# Fitting a helical minibinder to a Phytophthora PX domain protein

A surface that mixes oily and charged groups poses a double problem. A binder has to cover the nonpolar side chains without stranding nearby charges away from water or a partner. The site studied here, on a PX domain-containing protein from Phytophthora parasitica, has just this mixture, with aromatic rings and leucines lying near acidic and basic residues.

Target sequence: MSTLQPLQHLIPVPLEPTLSSKAAAPISFLETIDRIEINHTVVRHDVVYYVIDLFLLHHTSRIPTHNTPTASSSQPDYQILHRFSEFAELRYQAWVCAQRKHEDGHICKHCSKYMHFILYSLSQPRLYVKLVSGIEHRKKVLKNFCSAFVDMARSSKTEPHSREAMCDGCQAIPHLVESFLRC

Starting minibinder, 73 residues: NEEKLAEAKMIIKTLKKILRILKRKKDALGGKDQAARDRITDIMMELSFQLIDFLDRREYLERVVRIERALGQ

Predicted starting complex, target first:
Amino acid sequence: MSTLQPLQHLIPVPLEPTLSSKAAAPISFLETIDRIEINHTVVRHDVVYYVIDLFLLHHTSRIPTHNTPTASSSQPDYQILHRFSEFAELRYQAWVCAQRKHEDGHICKHCSKYMHFILYSLSQPRLYVKLVSGIEHRKKVLKNFCSAFVDMARSSKTEPHSREAMCDGCQAIPHLVESFLRC
Amino acid sequence: NEEKLAEAKMIIKTLKKILRILKRKKDALGGKDQAARDRITDIMMELSFQLIDFLDRREYLERVVRIERALGQ
């Protein structure tokens, strides 16, 4: 029995023809990301966390501005802590979402892109990477994984009229990525 | 910290053994019972996530123990 009632909290939302508006807020957040860095770990109660430094676009770097602090480009806007397994879980949940049933069993190009990356890219939070690589390589793998997921999630915007933008995977995966990266 | 390290090593060994057993059981089912295969897969994923984090914990504890021994204290 489910206790999830997200639709009952969406008072002014279009209720029937599309849920694409639900995906717009996560994509808007993801588009504000300039870059991701993972350069160190911290330990809390013997649990190892990877520190994600998130750098946001504040429109000050693209538009000449007279009040932009120079230090903001070298300092992250905020940091997020995740265990290695949480990266692996993000990968798994994205895989599950991308494989959700599409009309007539056809998998759209956007979901196929996630599946191809998950299957074939070397930058994955896999157990093998952890067993055979040092900590510096693992940090690089996780950084590249997150960067690729952000790029793929926000690239679905390039087809605004496509039915592919309406599938459950295309809508769900940006939420997964946003939730992973938002404080 | 040496006791925590020994515990982490034992947990890793046990998780690896359980995962091997579960893989064999999953493979033995073939296509006979997809629901059972899916349940085994879910359990293996949960255990794999635990294993991954314990590997990080072991690596950290090995470093701590090495430093403590080097200090001779």

Every structure and outcome here was computed by prediction, and no binding was measured. Each variant was made from the best design up to that point, called the parent, and compared with it. All replacements were in the binder.

## 1. Positions 45 and 55

The first variant carried asparagine in place of Met45 and aspartate in place of Leu55, both on the binder's second helix, which supplied most of the interface. Met45 had rested against the target's Tyr92, and Leu55 against its Lys130 and Leu131.

Together, the replacements were predicted to stabilize the complex, and the variant became the parent. Asn45 still touched Tyr92, while Asp55 stayed against Leu131 and formed a salt bridge with Lys130. That charge pair was a plausible source of the gain, although this variant alone could not separate the replacements.

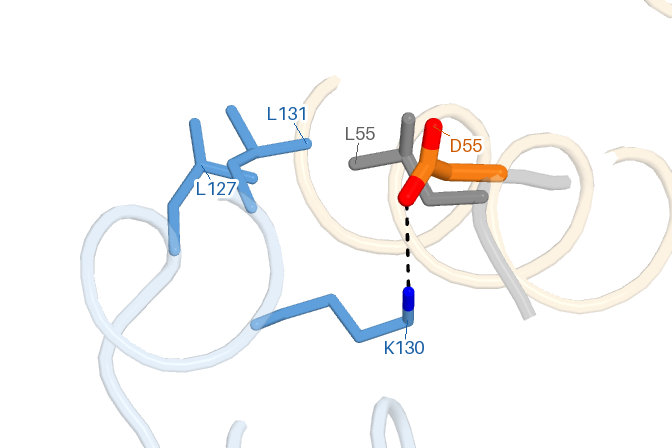
Aspartate (orange) in place of the binder's Leu55 (gray), with the target's Leu127, Lys130 and Leu131 in blue. Throughout, dashed lines are the polar contacts of just the one model drawn; some don't hold up in repeat predictions, and the text doesn't count them.

## 2. Leucine at position 55

Next came leucine in place of Asp55, the residue paired with the target's Lys130 and touching its Leu131. The predicted effect was negative, so the aspartate stayed.

Leucine lay against Lys130 but could not answer its positive charge. Because Asn45 was unchanged, this comparison isolated the advantage of aspartate, which probably came from the salt bridge.

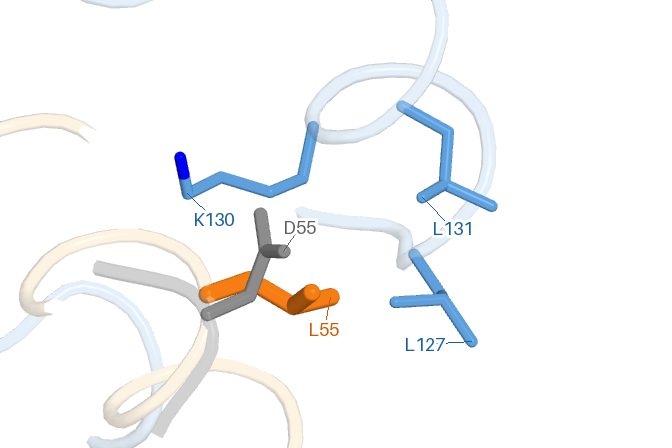
Leucine in place of Asp55, beside the target's Leu127, Lys130 and Leu131.

## 3. Tyrosine at position 61

This variant had tyrosine in place of Leu61, a second-helix residue that only grazed the target's Asp46. It was predicted to bind far worse and was dropped.

The binder could no longer be placed reliably on the target. So faint an original contact did not explain this, though the larger ring may have disturbed the binder's own packing.

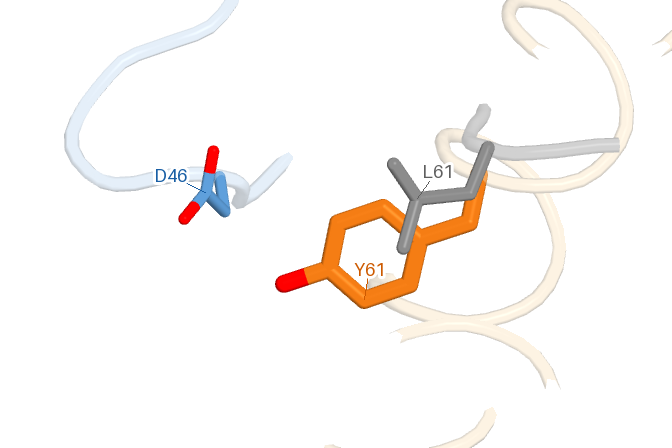
Tyrosine in place of Leu61, shown with the target's Asp46.

## 4. Histidine at position 57

One helical turn away, histidine was tried in place of Arg57, which leaned on Asp46 in a target loop. The replacement was expected to hurt greatly, and the parent kept its arginine.

No trustworthy arrangement of the complex emerged. Histidine is shorter and mostly neutral, so it may have been a poorer neighbor for the acidic loop residue.

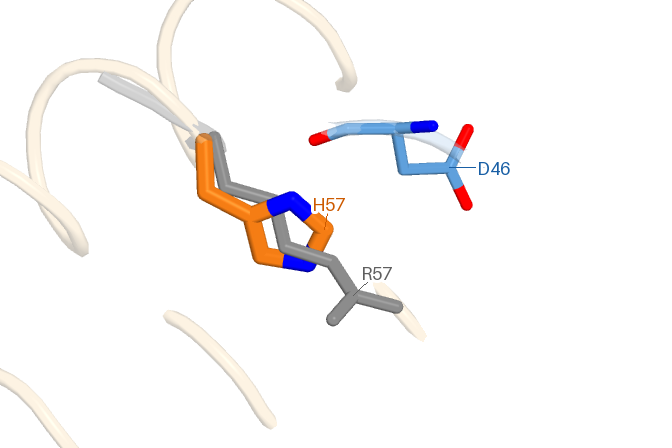
Histidine in place of Arg57, laid onto the parent's pose with the target's Asp46.

## 5. Methionine at position 45

Methionine went in place of Asn45, whose partner on the target was Tyr92. This was predicted to stabilize the complex greatly. The variant became the parent, differing from the start only by Asp55.

The binder shifted, and Met45 reached across the target's Tyr92, Trp95, Ile118 and Leu119. The binder's Thr41 also met Trp95, while its Asp42 traded a hydrogen bond to Tyr92 for bonds to Trp95 and the target's Gln99. A salt bridge from binder Lys4 to target Asp46 was lost. A long, flexible, nonpolar side chain probably suited this oily patch much better than a short amide did, which suggests that the first variant had improved in spite of its asparagine.

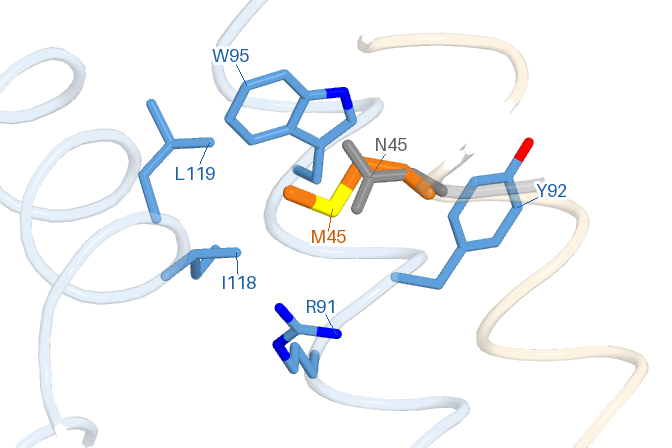
Methionine in place of Asn45, with the old binder laid onto the new pose beside the target's Tyr92, Trp95, Ile118 and Leu119.

## 6. Asparagine at position 55

Here asparagine stood in place of Asp55, which in the parent nestled among the target's Leu127, Lys130 and Leu131 and formed a salt bridge with the lysine. The predicted effect was strongly negative, and Asp55 was retained.

The variant had no dependable binding position. Asparagine is nearly the same size and shape as aspartate, so the missing charge was the likeliest cause.

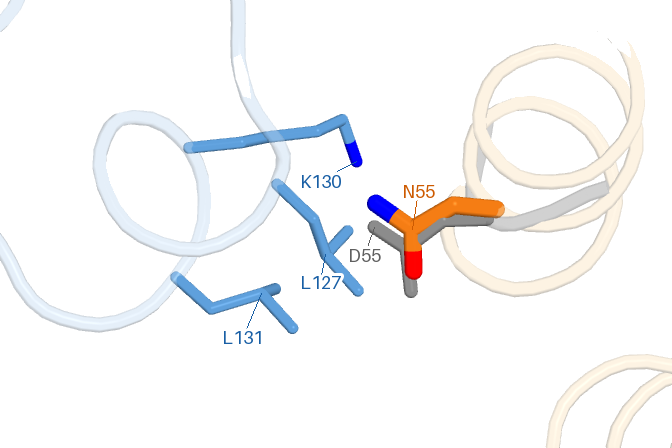
Asparagine in place of Asp55, laid onto the parent's pose with the target's Leu127, Lys130 and Leu131.

## 7. Lysine at position 67

Toward the end of the second helix, lysine was put in place of Ile67, which just brushed the target's Asp46. The variant was predicted to bind better and took over as the parent.

Lys67 lay against Asp46 and formed a salt bridge with it. Its long, positively tipped side chain apparently turned a marginal contact into a useful one, offering the carboxylate a partner where isoleucine could not.

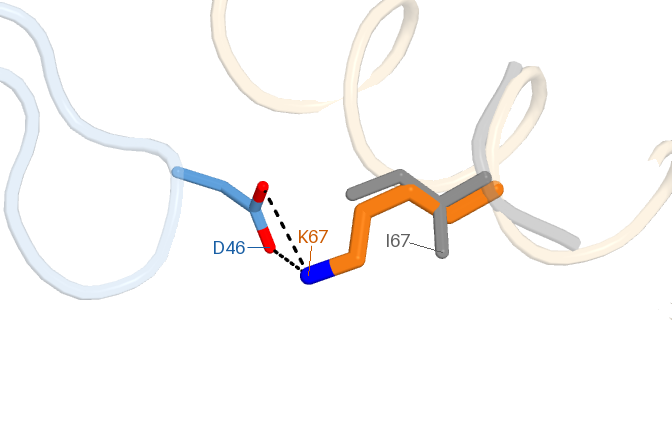
Lysine in place of Ile67, shown with the target's Asp46.

## 8. Glutamate at position 56

This variant carried glutamate in place of Asp56. The aspartate had hydrogen bonded to the backbone and side chain of the target's Ser85 and paired with its Lys130. The replacement was predicted to destabilize the complex severely and was not kept.

Glu56 held on to Ser85 and added a salt bridge to the target's Arg83 and a hydrogen bond to its Phe84 backbone. However, it gave up Lys130, and the binder's Asp55 lost its close packing with Lys130 and Leu131. The extra methylene group may have carried the charge too far, disrupting an arrangement worth more than the new bonds.

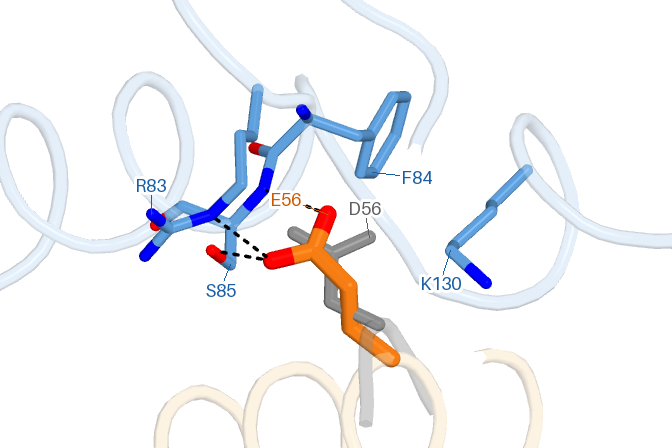
Glutamate in place of Asp56, with the target's Arg83, Phe84, Ser85 and Lys130.

## 9. Asparagine at position 45

With Lys67 now present, asparagine was tried in place of Met45, which covered the target's Tyr92, Trp95 and Ile118. Predicted binding was far worse, so methionine remained.

The binder shifted, Asn45 reached only Tyr92, and the binder's Thr41 and Asp42 lost their hold around Trp95. This mirrored variant 5 and supported the idea that methionine anchored this end of the helix. The salt bridge from binder Lys4 to target Asp46 returned but evidently did not compensate.

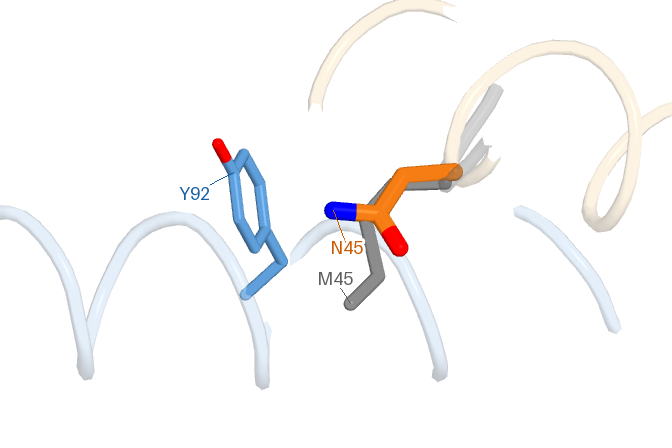
Asparagine in place of Met45, with the old binder laid onto the new pose beside the target's Tyr92.

## 10. Serine at position 55

Serine came in place of Asp55, the partner of the target's Lys130 and neighbor of its Leu127 and Leu131. This was expected to hurt badly, and the parent stood.

The prediction left the binder's location uncertain. Leucine, asparagine and serine differ in size and polarity, yet each fell short of aspartate, pointing to the negative charge that all of them lack.

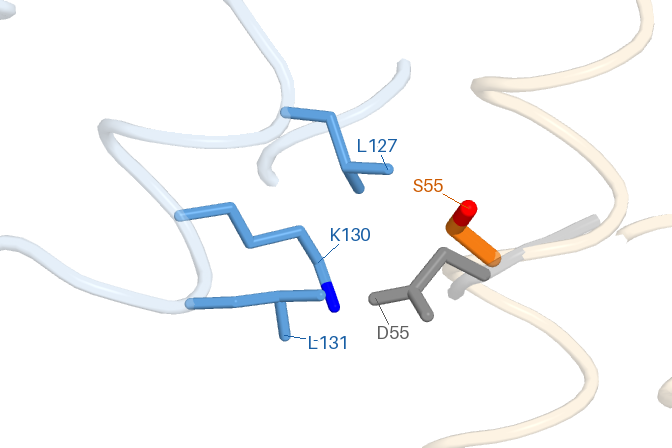
Serine in place of Asp55, laid onto the parent's pose with the target's Leu127, Lys130 and Leu131.

## 11. Proline at position 52

In the middle of the interface, proline was put in place of Ile52, which fitted against the target's Phe84, Ser85, Ala88, Arg126 and Leu127. A large destabilization was predicted, and isoleucine stayed.

The binder adopted a different pose, with Pro52 touching only Phe84. Proline lacks the backbone hydrogen that a helix uses for bonding and has less nonpolar reach, so both a distorted helix and lost packing may have contributed.

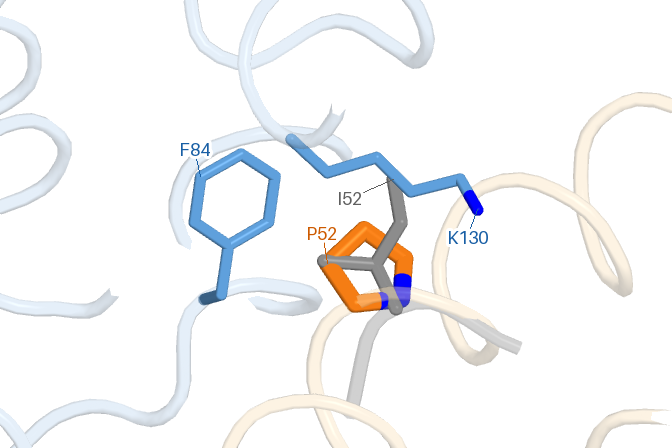
Proline in place of Ile52, with the old binder laid onto the new pose beside the target's Phe84 and Lys130.

## 12. Positions 56 and 63

This variant combined asparagine in place of Asp56 with valine in place of Arg63. Asp56 had linked the target's Ser85 and Lys130, while Arg63 had lain along its Val43 and Asp46. The predicted effect was sharply negative, and neither replacement went forward.

No reliable complex was found. One change removed the charge facing Lys130, and the other put a short, branched residue where a long one had reached the target. Either or both could have been responsible.

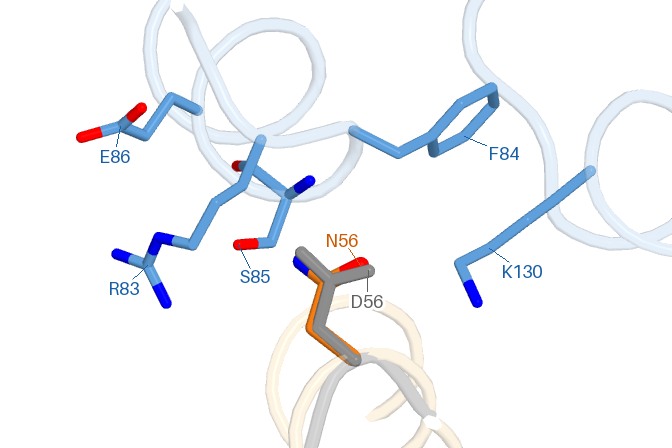
Asparagine in place of Asp56, laid onto the parent's pose with the target's Arg83, Phe84, Ser85, Glu86 and Lys130.

## 13. Valine at position 51

Valine was introduced in place of Leu51, which sat against the target's Leu127. The variant was predicted to bind much worse and was set aside.

The binder took up another pose, in which Val51 made no consistent contact with the target. Valine is also nonpolar, but it may have been too short to reach Leu127, and it is less suited to a helix than leucine.

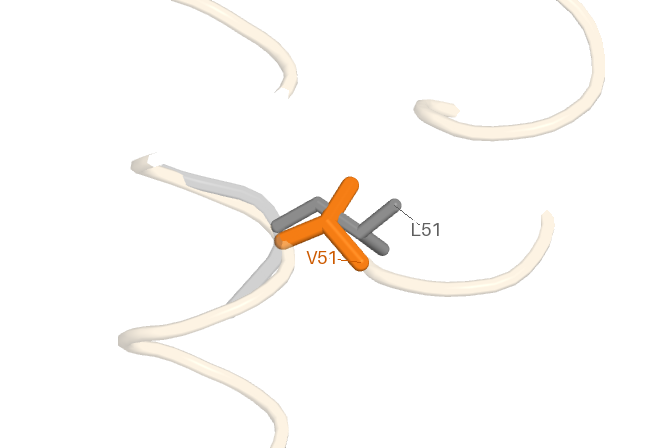
Valine in place of Leu51, with the old binder laid onto the new pose and no target residue near enough to draw.

## 14. Tyrosine at position 49

Tyrosine went in place of Phe49, whose ring lay over the target's Ala88, Glu89 and Tyr92. The predicted effect was about neutral, and the parent kept phenylalanine.

Tyr49 touched the same residues. The ring presumably did the work, with the added hydroxyl making little difference.

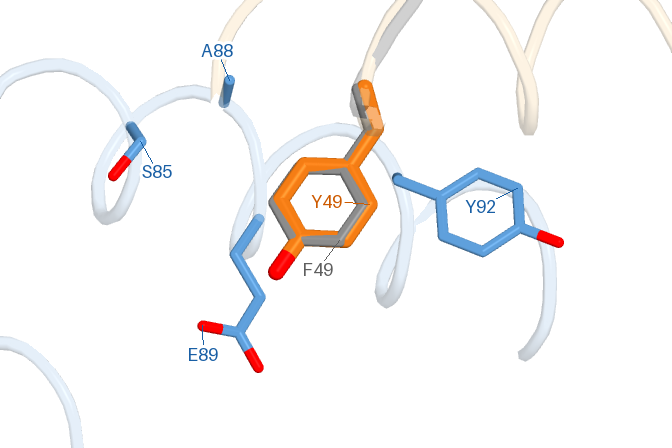
Tyrosine in place of Phe49, with the target's Ser85, Ala88, Glu89 and Tyr92.

## 15. Glutamine at position 46

Glutamine was tried in place of the binder's Glu46, which rested on the target's Tyr92. Predicted binding was essentially unchanged, so glutamate stayed.

Gln46 kept the contact with Tyr92. This position seemed to contribute through packing, for which a neutral side chain of similar shape served about as well.

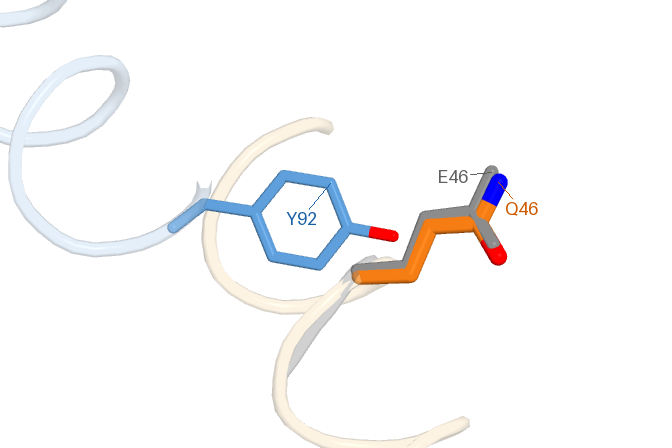
Glutamine in place of the binder's Glu46, beside the target's Tyr92.

## What this target wants from a binder

The best design overall was variant 7, which differed from the start by aspartate in place of Leu55 and lysine in place of Ile67. It was predicted to bind far better than the start, and its interface was modelled with confidence.

Final sequence: NEEKLAEAKMIIKTLKKILRILKRKKDALGGKDQAARDRITDIMMELSFQLIDFDDRREYLERVVRKERALGQ

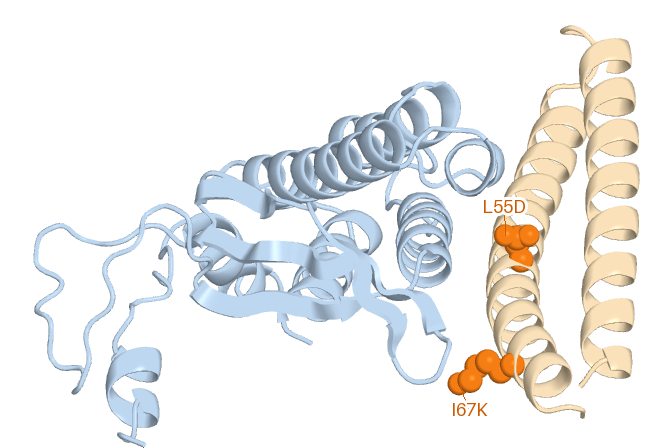
The whole final complex, with the target in pale blue, the binder in pale orange and the side chains that differ from the start as orange spheres.

The predictions favored a helix whose chemistry changed along its length to match the target. The nonpolar stretch began with a long side chain at binder position 45, where methionine spanned the target's Tyr92, Trp95 and Ile118. It continued with an aromatic ring at 49, either phenylalanine or tyrosine, then Leu51 against the target's Leu127 and Ile52 between that leucine and the target's Phe84.

Farther along, the predictions favored well-placed charges: aspartates at binder positions 55 and 56 facing the target's Lys130, with Asp56 also bonded to its Ser85, and Arg57 and Lys67 near its Asp46. By contrast, the charge at binder position 46 appeared dispensable.

The predictions argued against a short polar residue at 45, an uncharged one at 55, a longer acid at 56, a shorter side chain at 51 and proline at 52. They also disfavored histidine at 57 and tyrosine at 61, even though the leucine at 61 had hardly met the target.